Substitutions in a minibinder against T6SS amidase effector protein 4

The target is type VI secretion system (T6SS) amidase effector protein 4 from Oxalobacteraceae.

Target sequence: MKPAFITLRENYSSVDAVGQVALFGEIGWEDLIDQENFRNTCAIRVSLALIKSGVRLKGRMAIRKGPFKGALIEPGQARLSHMLASPALCGAPEKFCRATALAGVGQRQGLVAFFRIPGYLDGAGGHIDILLPSAGSKECGSACYWDCGEVWFWELR

Starting binder sequence: MKEKIKEALDEFADELGDVTGNEELVKLFKEGKKKREINNEKDLEKFAKEKLKEIEKEIKKQGKNYDMKEIEELFEEVLEDFKEKVKQ

Predicted structure:
């Protein structure tokens, strides 16, 4: 079930607004702060925003404290993206290649996933974020990576 | 078939990178996929199983504490998704 964009945006914590230490402190993951496989927090932030928006995820890792204790976060970007593609969650995304993604998404808002970002994890690294409506440049909650192998987009109203 | 196999191979690499954050393991997985003919489900499963063994050895060599059970389950899920897509 897709949340309203305004609800998701209000519950989303960007990298600039909430650092990793504060994020992991909120969810009880303090022991994971220095581990290399948790340096990329994008899927954790989107998972948490979805959880706060009332979406139930079958993620791999539980929130350990606070009002959402026990809810499941999916810390992997590619895995979260495939999970969201389920009809039970966000349904099939619009998929774009590098050349068509900006024009294809247009001025719309929602969730965006960037796959196979050059120079990141030997071209296997990705990113998932919220996509803000913008007239001239595309802005994401934390970062956009339009120069990638493939873009998935879910429009949220 | 060939497109679905490519998608599965990309997904294996993407999710391995997500779970480990380890570029060397991603490179190890990608090695040989271009040198081997992977034409069907059986070839893909054999390739994935062989790569899991290589990944486990490399993890031990690096002295890392990744959960091999988690990586194995991730690979199994990608294979199951692939099998479902080809079955329709």
């Amino acid at each position: 079930m897709k949340p309203a964009f305004i609800t998701l945006r209000e519950n989303y914590s960007s990298v600039d607004a909430v650092g990793q230490v504060a994020l992991f402190g909120e969810i009880g993951w303090e022991d994971l702060i220095d581990q290399e496989n948790f340096r990329n927090t994008c899927a954790i932030r989107v998972s948490l925003a979805l959880i706060k928006s009332g979406v139930r995820l079958k993620g791999r890792m539980a929130i350990r404290k606070g009002p959402f204790k026990g809810a499941l976060i999916e810390p992997g970007q590619a895995r979260l993206s495939h999970m969201l593609a389920s009809p039970a969650l966000c349904g099939a995304p619009e998929k774009f290649c590098r050349a068509t993604a900006l024009a294809g998404v247009g001025q719309r808002q929602g969730l965006v996933a960037f796959f196979r970002i050059p120079g990141y994890l030997d071209g296997a690294g990705g990113h998932i974020d919220i996509l803000l409506p913008s007239a001239g440049s595309k802005e994401c909650g934390s970062a956009c990576y339009w120069d990638c192998g493939e873009v998935w987009f879910w429009e949220l109203r | 078939m060939k497109e679905k196999i490519k998608e599965a191979l990309d997904e294996f690499a993407d999710e391995l990178g997500d779970v480990t954050g380890n570029e060397e393991l991603v490179k190890l997985f990608k090695e040989g996929k271009k040198k081997r003919e992977i034409n069907n489900e059986k070839d893909l499963e054999k390739f994935a199983k062989e790569k899991l063994k290589e990944i486990e050895k490399e993890i031990k060599k690096q002295g890392k504490n990744y959960d091999m059970k988690e990586i194995e389950e991730l690979f199994e899920e990608v294979l199951e998704d692939f099998k479902e897509k080809v079955k329709q």

All structures and effects on binding described here are computed, not measured, and reflect how a structure prediction model judges the interface.

What does E11R do to the starting design? Glu11, on the binder's first helix, rests against the target's His82. The variant is predicted to bind much more tightly and becomes the template, the design on which further substitutions are made. Arg11 also rests against His82, while the binder's Glu23 and Tyr66 lose hydrogen bonds to the target, so the contacts alone do not explain the gain. Arginine may fit the histidine better, or ease the crowding of negative charges on this helix.

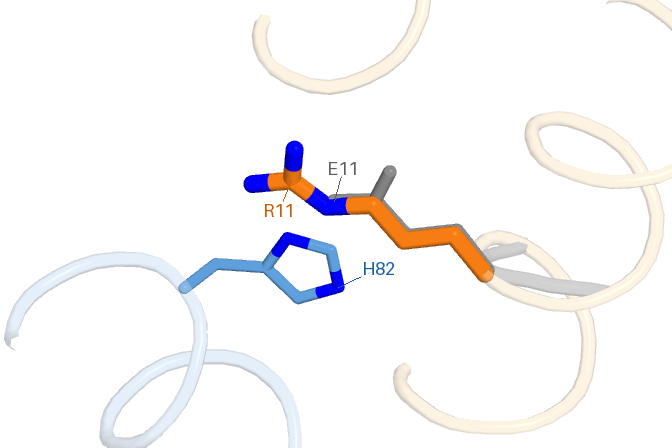
E11R beside the target's His82, with the old side chain in gray, the new one in orange and the target in blue. Only one of the repeated predictions is pictured each time, with dashes for its possible hydrogen bonds; the text counts only contacts that most of the models share.

Does lengthening an acid with D14E matter? Asp14, on the binder's first helix, forms a salt bridge with Arg116 in a target loop. The calculation favors this variant, so the template now carries E11R/D14E. Glu14 keeps the bridge and also packs against Arg116, probably thanks to its extra methylene group. Elsewhere, the binder's Glu23 regains its hydrogen bond, and its Glu70 loses packing against the target's Arg60.

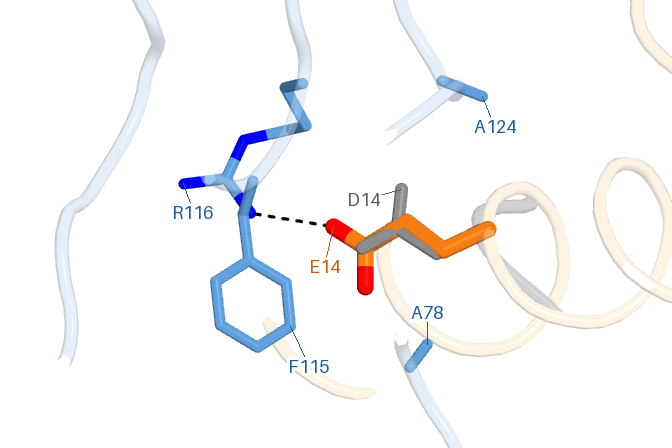
D14E among the target's Ala78, Phe115, Arg116 and Ala124.

What happens when E23K reverses a charge on the binder's second helix? Glu23 lies against the target's Leu121 and Asp122, hydrogen bonding to the latter's backbone despite their like charges. Predicted binding is about the same, and the template stands. Lys23 keeps only the Leu121 contact, so relief from repulsion may be offset by the lost interactions.

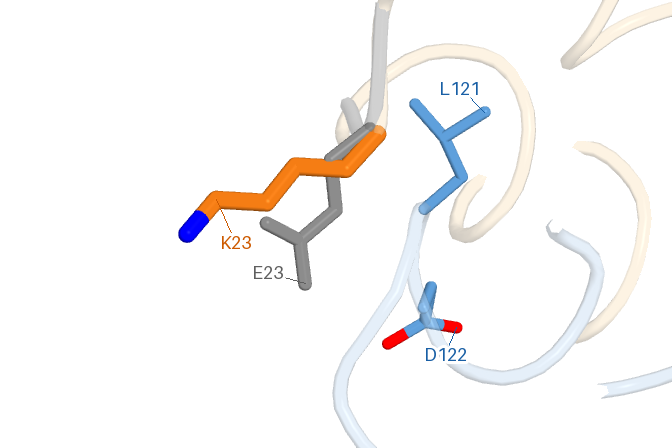
E23K next to the target's Leu121 and Asp122.

How does a short, neutral side chain fare there, in E23T? It replaces the same glutamate beside the target's Leu121 and Asp122. The calculation shows no clear preference, and Glu23 stays. Thr23 touches both residues with neither the hydrogen bond nor the repulsion, which suggests that those effects are small or cancel.

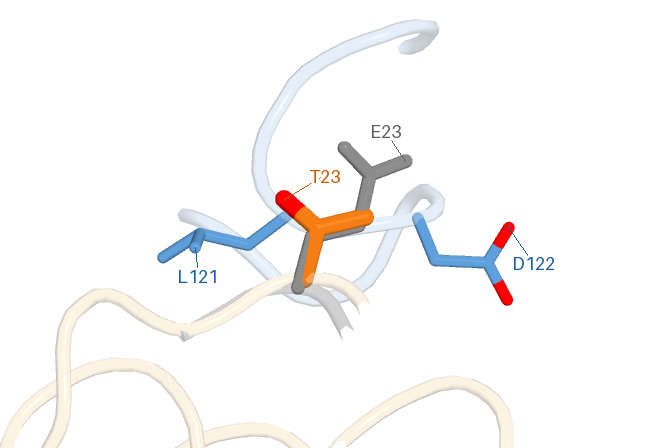
E23T with the target's Leu121 and Asp122.

What comes of moving a side chain's branch with L74I? Leu74, on the binder's fourth helix, only grazes the target's Arg60 and Arg79. The variant is predicted to bind much like the template and is set aside. Ile74 makes equally faint contact, probably too little for its shape to matter.

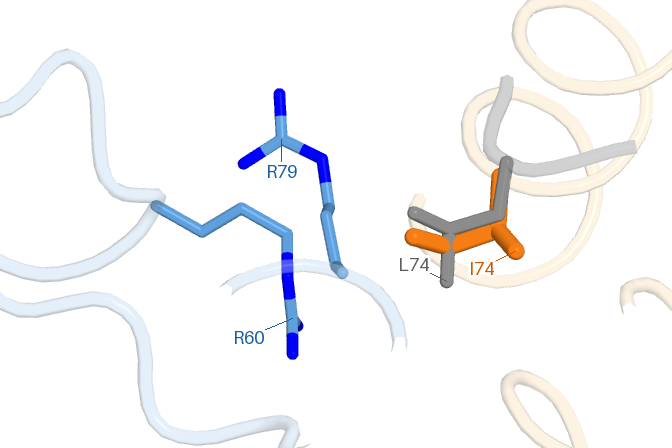
L74I near the target's Arg60 and Arg79.

What if G17W puts a large ring on the binder's first helix? Gly17 has only slight contact with the target's Leu121. Binding is predicted to be far weaker, so the template keeps its glycine. Trp17 packs against the target's Tyr120 and Leu121 and hydrogen bonds to Tyr120. However, the binder's Glu14 shifts its packing from the target's Arg116 to Ala124, and its Glu23 loses both the hydrogen bond and the repulsion at Asp122. The ring's bulk may push its neighbors out of place.

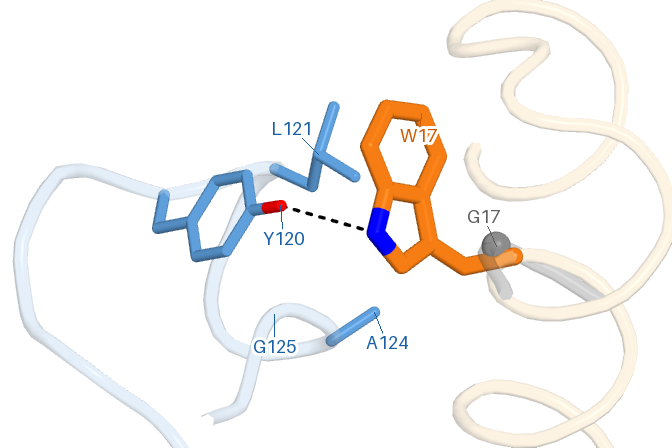
G17W among the target's Tyr120, Leu121, Ala124 and Gly125.

How does a binder loop respond to G21N? Gly21 sits at the fringe of the target's Glu36, Asn37 and Leu121. Computed binding hardly moves, and the substitution is not kept. Asn21 hydrogen bonds to the Glu36 backbone and the binder's Tyr66 meets Asn37, while its Val26 loses contact with the target's Asp122. These changes may balance out.

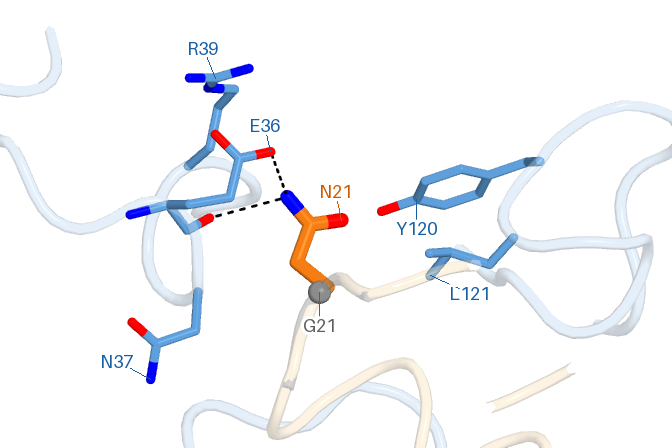
G21N with the target's Glu36, Asn37, Arg39, Tyr120 and Leu121.

What does trading a charge for a ring do in K30Y? Lys30, on the binder's second helix, makes a salt bridge with the target's Asp122 and a hydrogen bond to its backbone. The calculation rates the two designs alike, leaving Lys30 in place. Tyr30 lies against the target's Asp122 and Ala124, and the binder's Lys6 comes near the similarly charged Arg116 of the target. Packing appears able to replace the polar contacts.

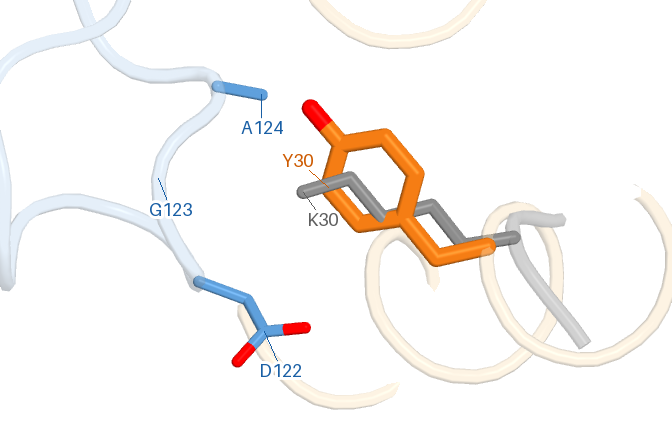
K30Y beside the target's Asp122, Gly123 and Ala124.

What about E23Q, which removes a charge but keeps the length? The binder's Glu23 touches the target's Leu121 and Asp122 and bonds to the Asp122 backbone. No real change in binding is predicted, and the template is retained. Gln23 touches only Leu121. As with lysine and threonine, losing the bond and the repulsion together seems to cost little.

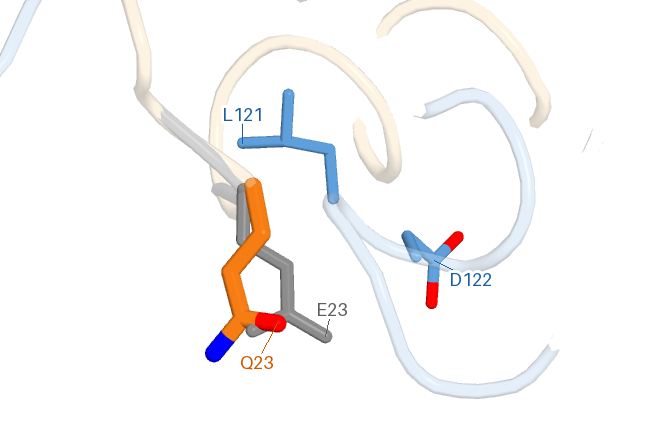
E23Q alongside the target's Leu121 and Asp122.

What follows when Y66A removes a ring from a binder loop? In the template, Tyr66 just brushes the target's Glu36. The variant comes out level in the calculation and is not carried forward. Ala66 has no lasting contact with the target, suggesting that the ring contributes little.

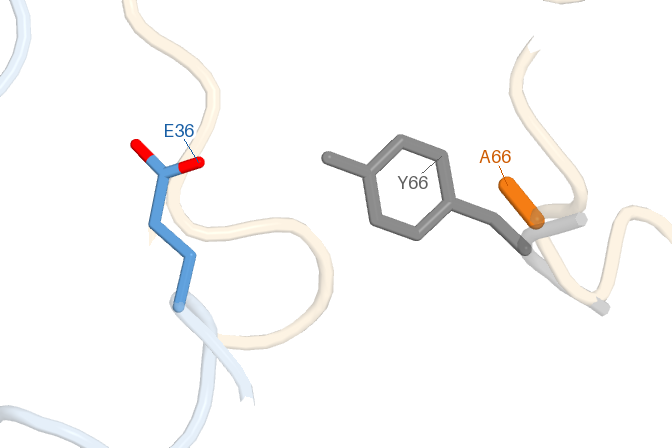
Y66A near the target's Glu36.

How does a small hydrophobic residue do in E15V? Glu15, on the binder's first helix, leans on the target's Arg79. Predicted affinity stays about where it was, as does the template. Val15 loses that contact and only skims the target's Ala78, so the glutamate's packing appears dispensable.

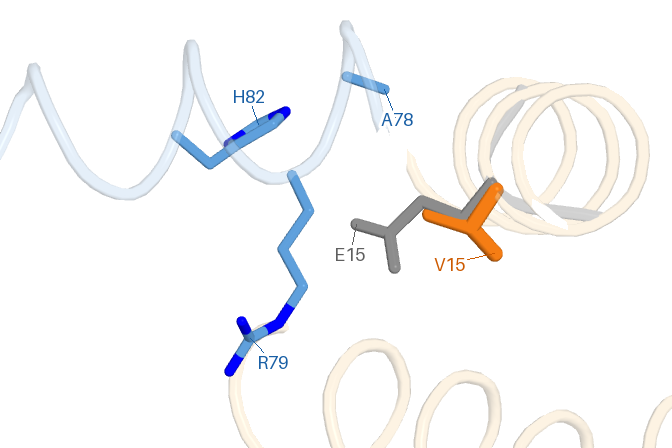
E15V facing the target's Ala78, Arg79 and His82.

Does removing a positive charge with K27I make a difference? Lys27, on the binder's second helix, lies against the target's Asp122. The substitution is neither favored nor disfavored by the calculation and is left out. Ile27 makes the same contact, which therefore probably does not depend on charge.

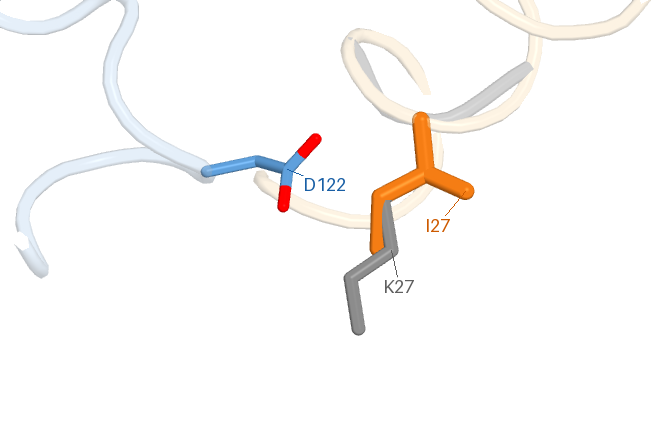
K27I beside the target's Asp122.

What does an aromatic side chain do in E14F? The binder's Glu14 packs against the target's Arg116 and forms a salt bridge with it. The variant is predicted to bind about as tightly as the template, which keeps Glu14. Phe14 spreads across the target's Ala78, Phe115, Arg116 and Ala124, while the binder's Val26 leaves the target's Asp122. Broader packing may compensate for the missing bridge.

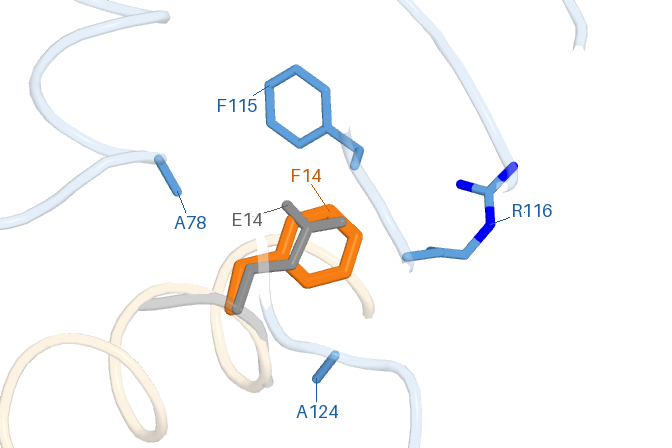
E14F among the target's Ala78, Phe115, Arg116 and Ala124.

And a ring one position earlier, in A13Y? Ala13, on the binder's first helix, makes light contact with the target's Ala124. This variant is strongly disfavored by the calculation and is dropped. The binder's Tyr13 and Val26 both pack against Ala124, the valine giving up the target's Asp122. These contacts do not readily explain so large a loss, though tyrosine may be too bulky to let the target loop settle.

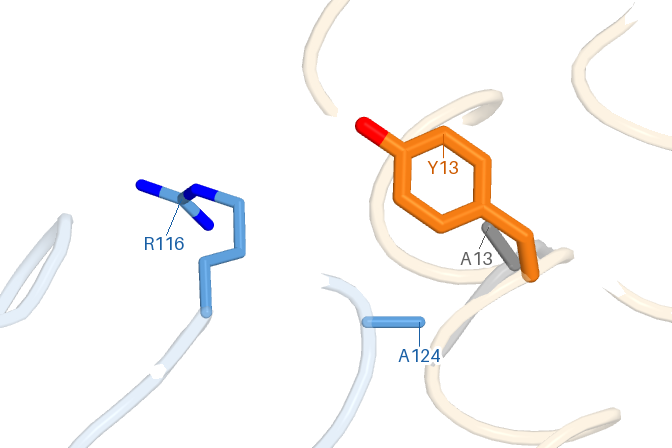
A13Y with the target's Arg116 and Ala124.

What is the effect of V19Y, further along that helix? The binder's Val19 hydrogen bonds through its backbone to the target's Asn37. Modelled binding is essentially unchanged, so valine stays. Tyr19 keeps the same bond, presumably because a backbone interaction depends little on the side chain.

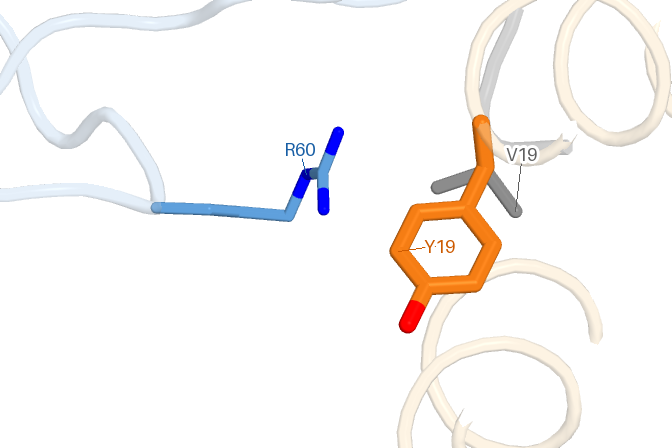
V19Y shown with the target's Arg60.

How does a smaller ring compare in Y66H? The binder's loop residue Tyr66 scarcely reaches the target's Glu36. The calculation finds little difference, and the template holds. His66 makes no steady target contact, which, together with the alanine result, suggests a peripheral position.

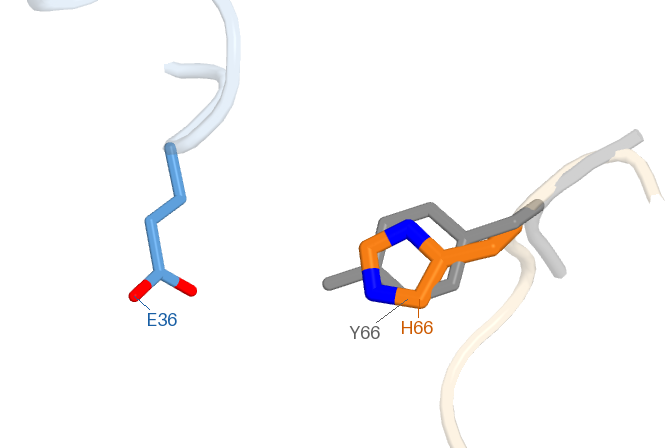
Y66H near the target's Glu36.

Which design comes out best overall? It is the template carrying E11R/D14E, which has a confidently modelled interface and is predicted to bind much more tightly than the starting design.

Final binder sequence: MKEKIKEALDRFAEELGDVTGNEELVKLFKEGKKKREINNEKDLEKFAKEKLKEIEKEIKKQGKNYDMKEIEELFEEVLEDFKEKVKQ

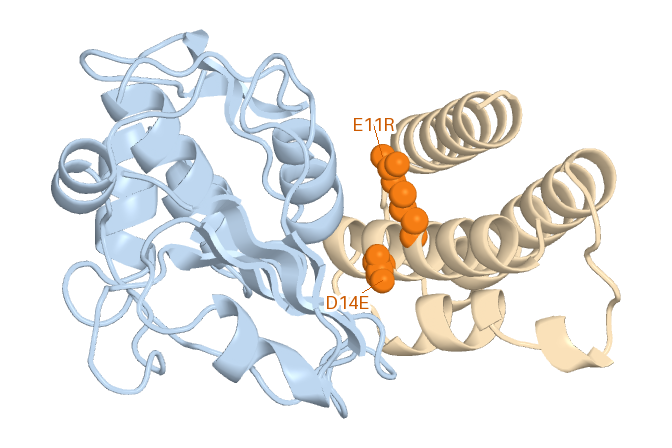
The whole final complex, with the target in pale blue, the binder in pale orange and the E11R/D14E side chains as orange spheres.

What, then, does this target want from a binder? The predictions favor a first helix with arginine at position 11, which in the final model packs against and hydrogen bonds to the target's His82. At position 14 they favor a side chain that can pack against the target's Arg116, with glutamate and phenylalanine doing about equally well. They disfavor bulky rings at positions 13 and 17, where alanine and glycine fare far better. Binder positions 15, 19, 21, 23, 27, 30, 66 and 74 tolerate the substitutions tried without clear gain.

The final model also pairs the binder's Asp10, Lys64, Glu70 and Glu77 in salt bridges with the target's Arg116, Glu36, Arg60 and Arg79, respectively, while the binder's Asp18 hydrogen bonds to the target backbone at Gln77 and Ala78. No variant tests these residues. The clearest predicted preference is for long side chains at positions 11 and 14, with small ones kept at 13 and 17.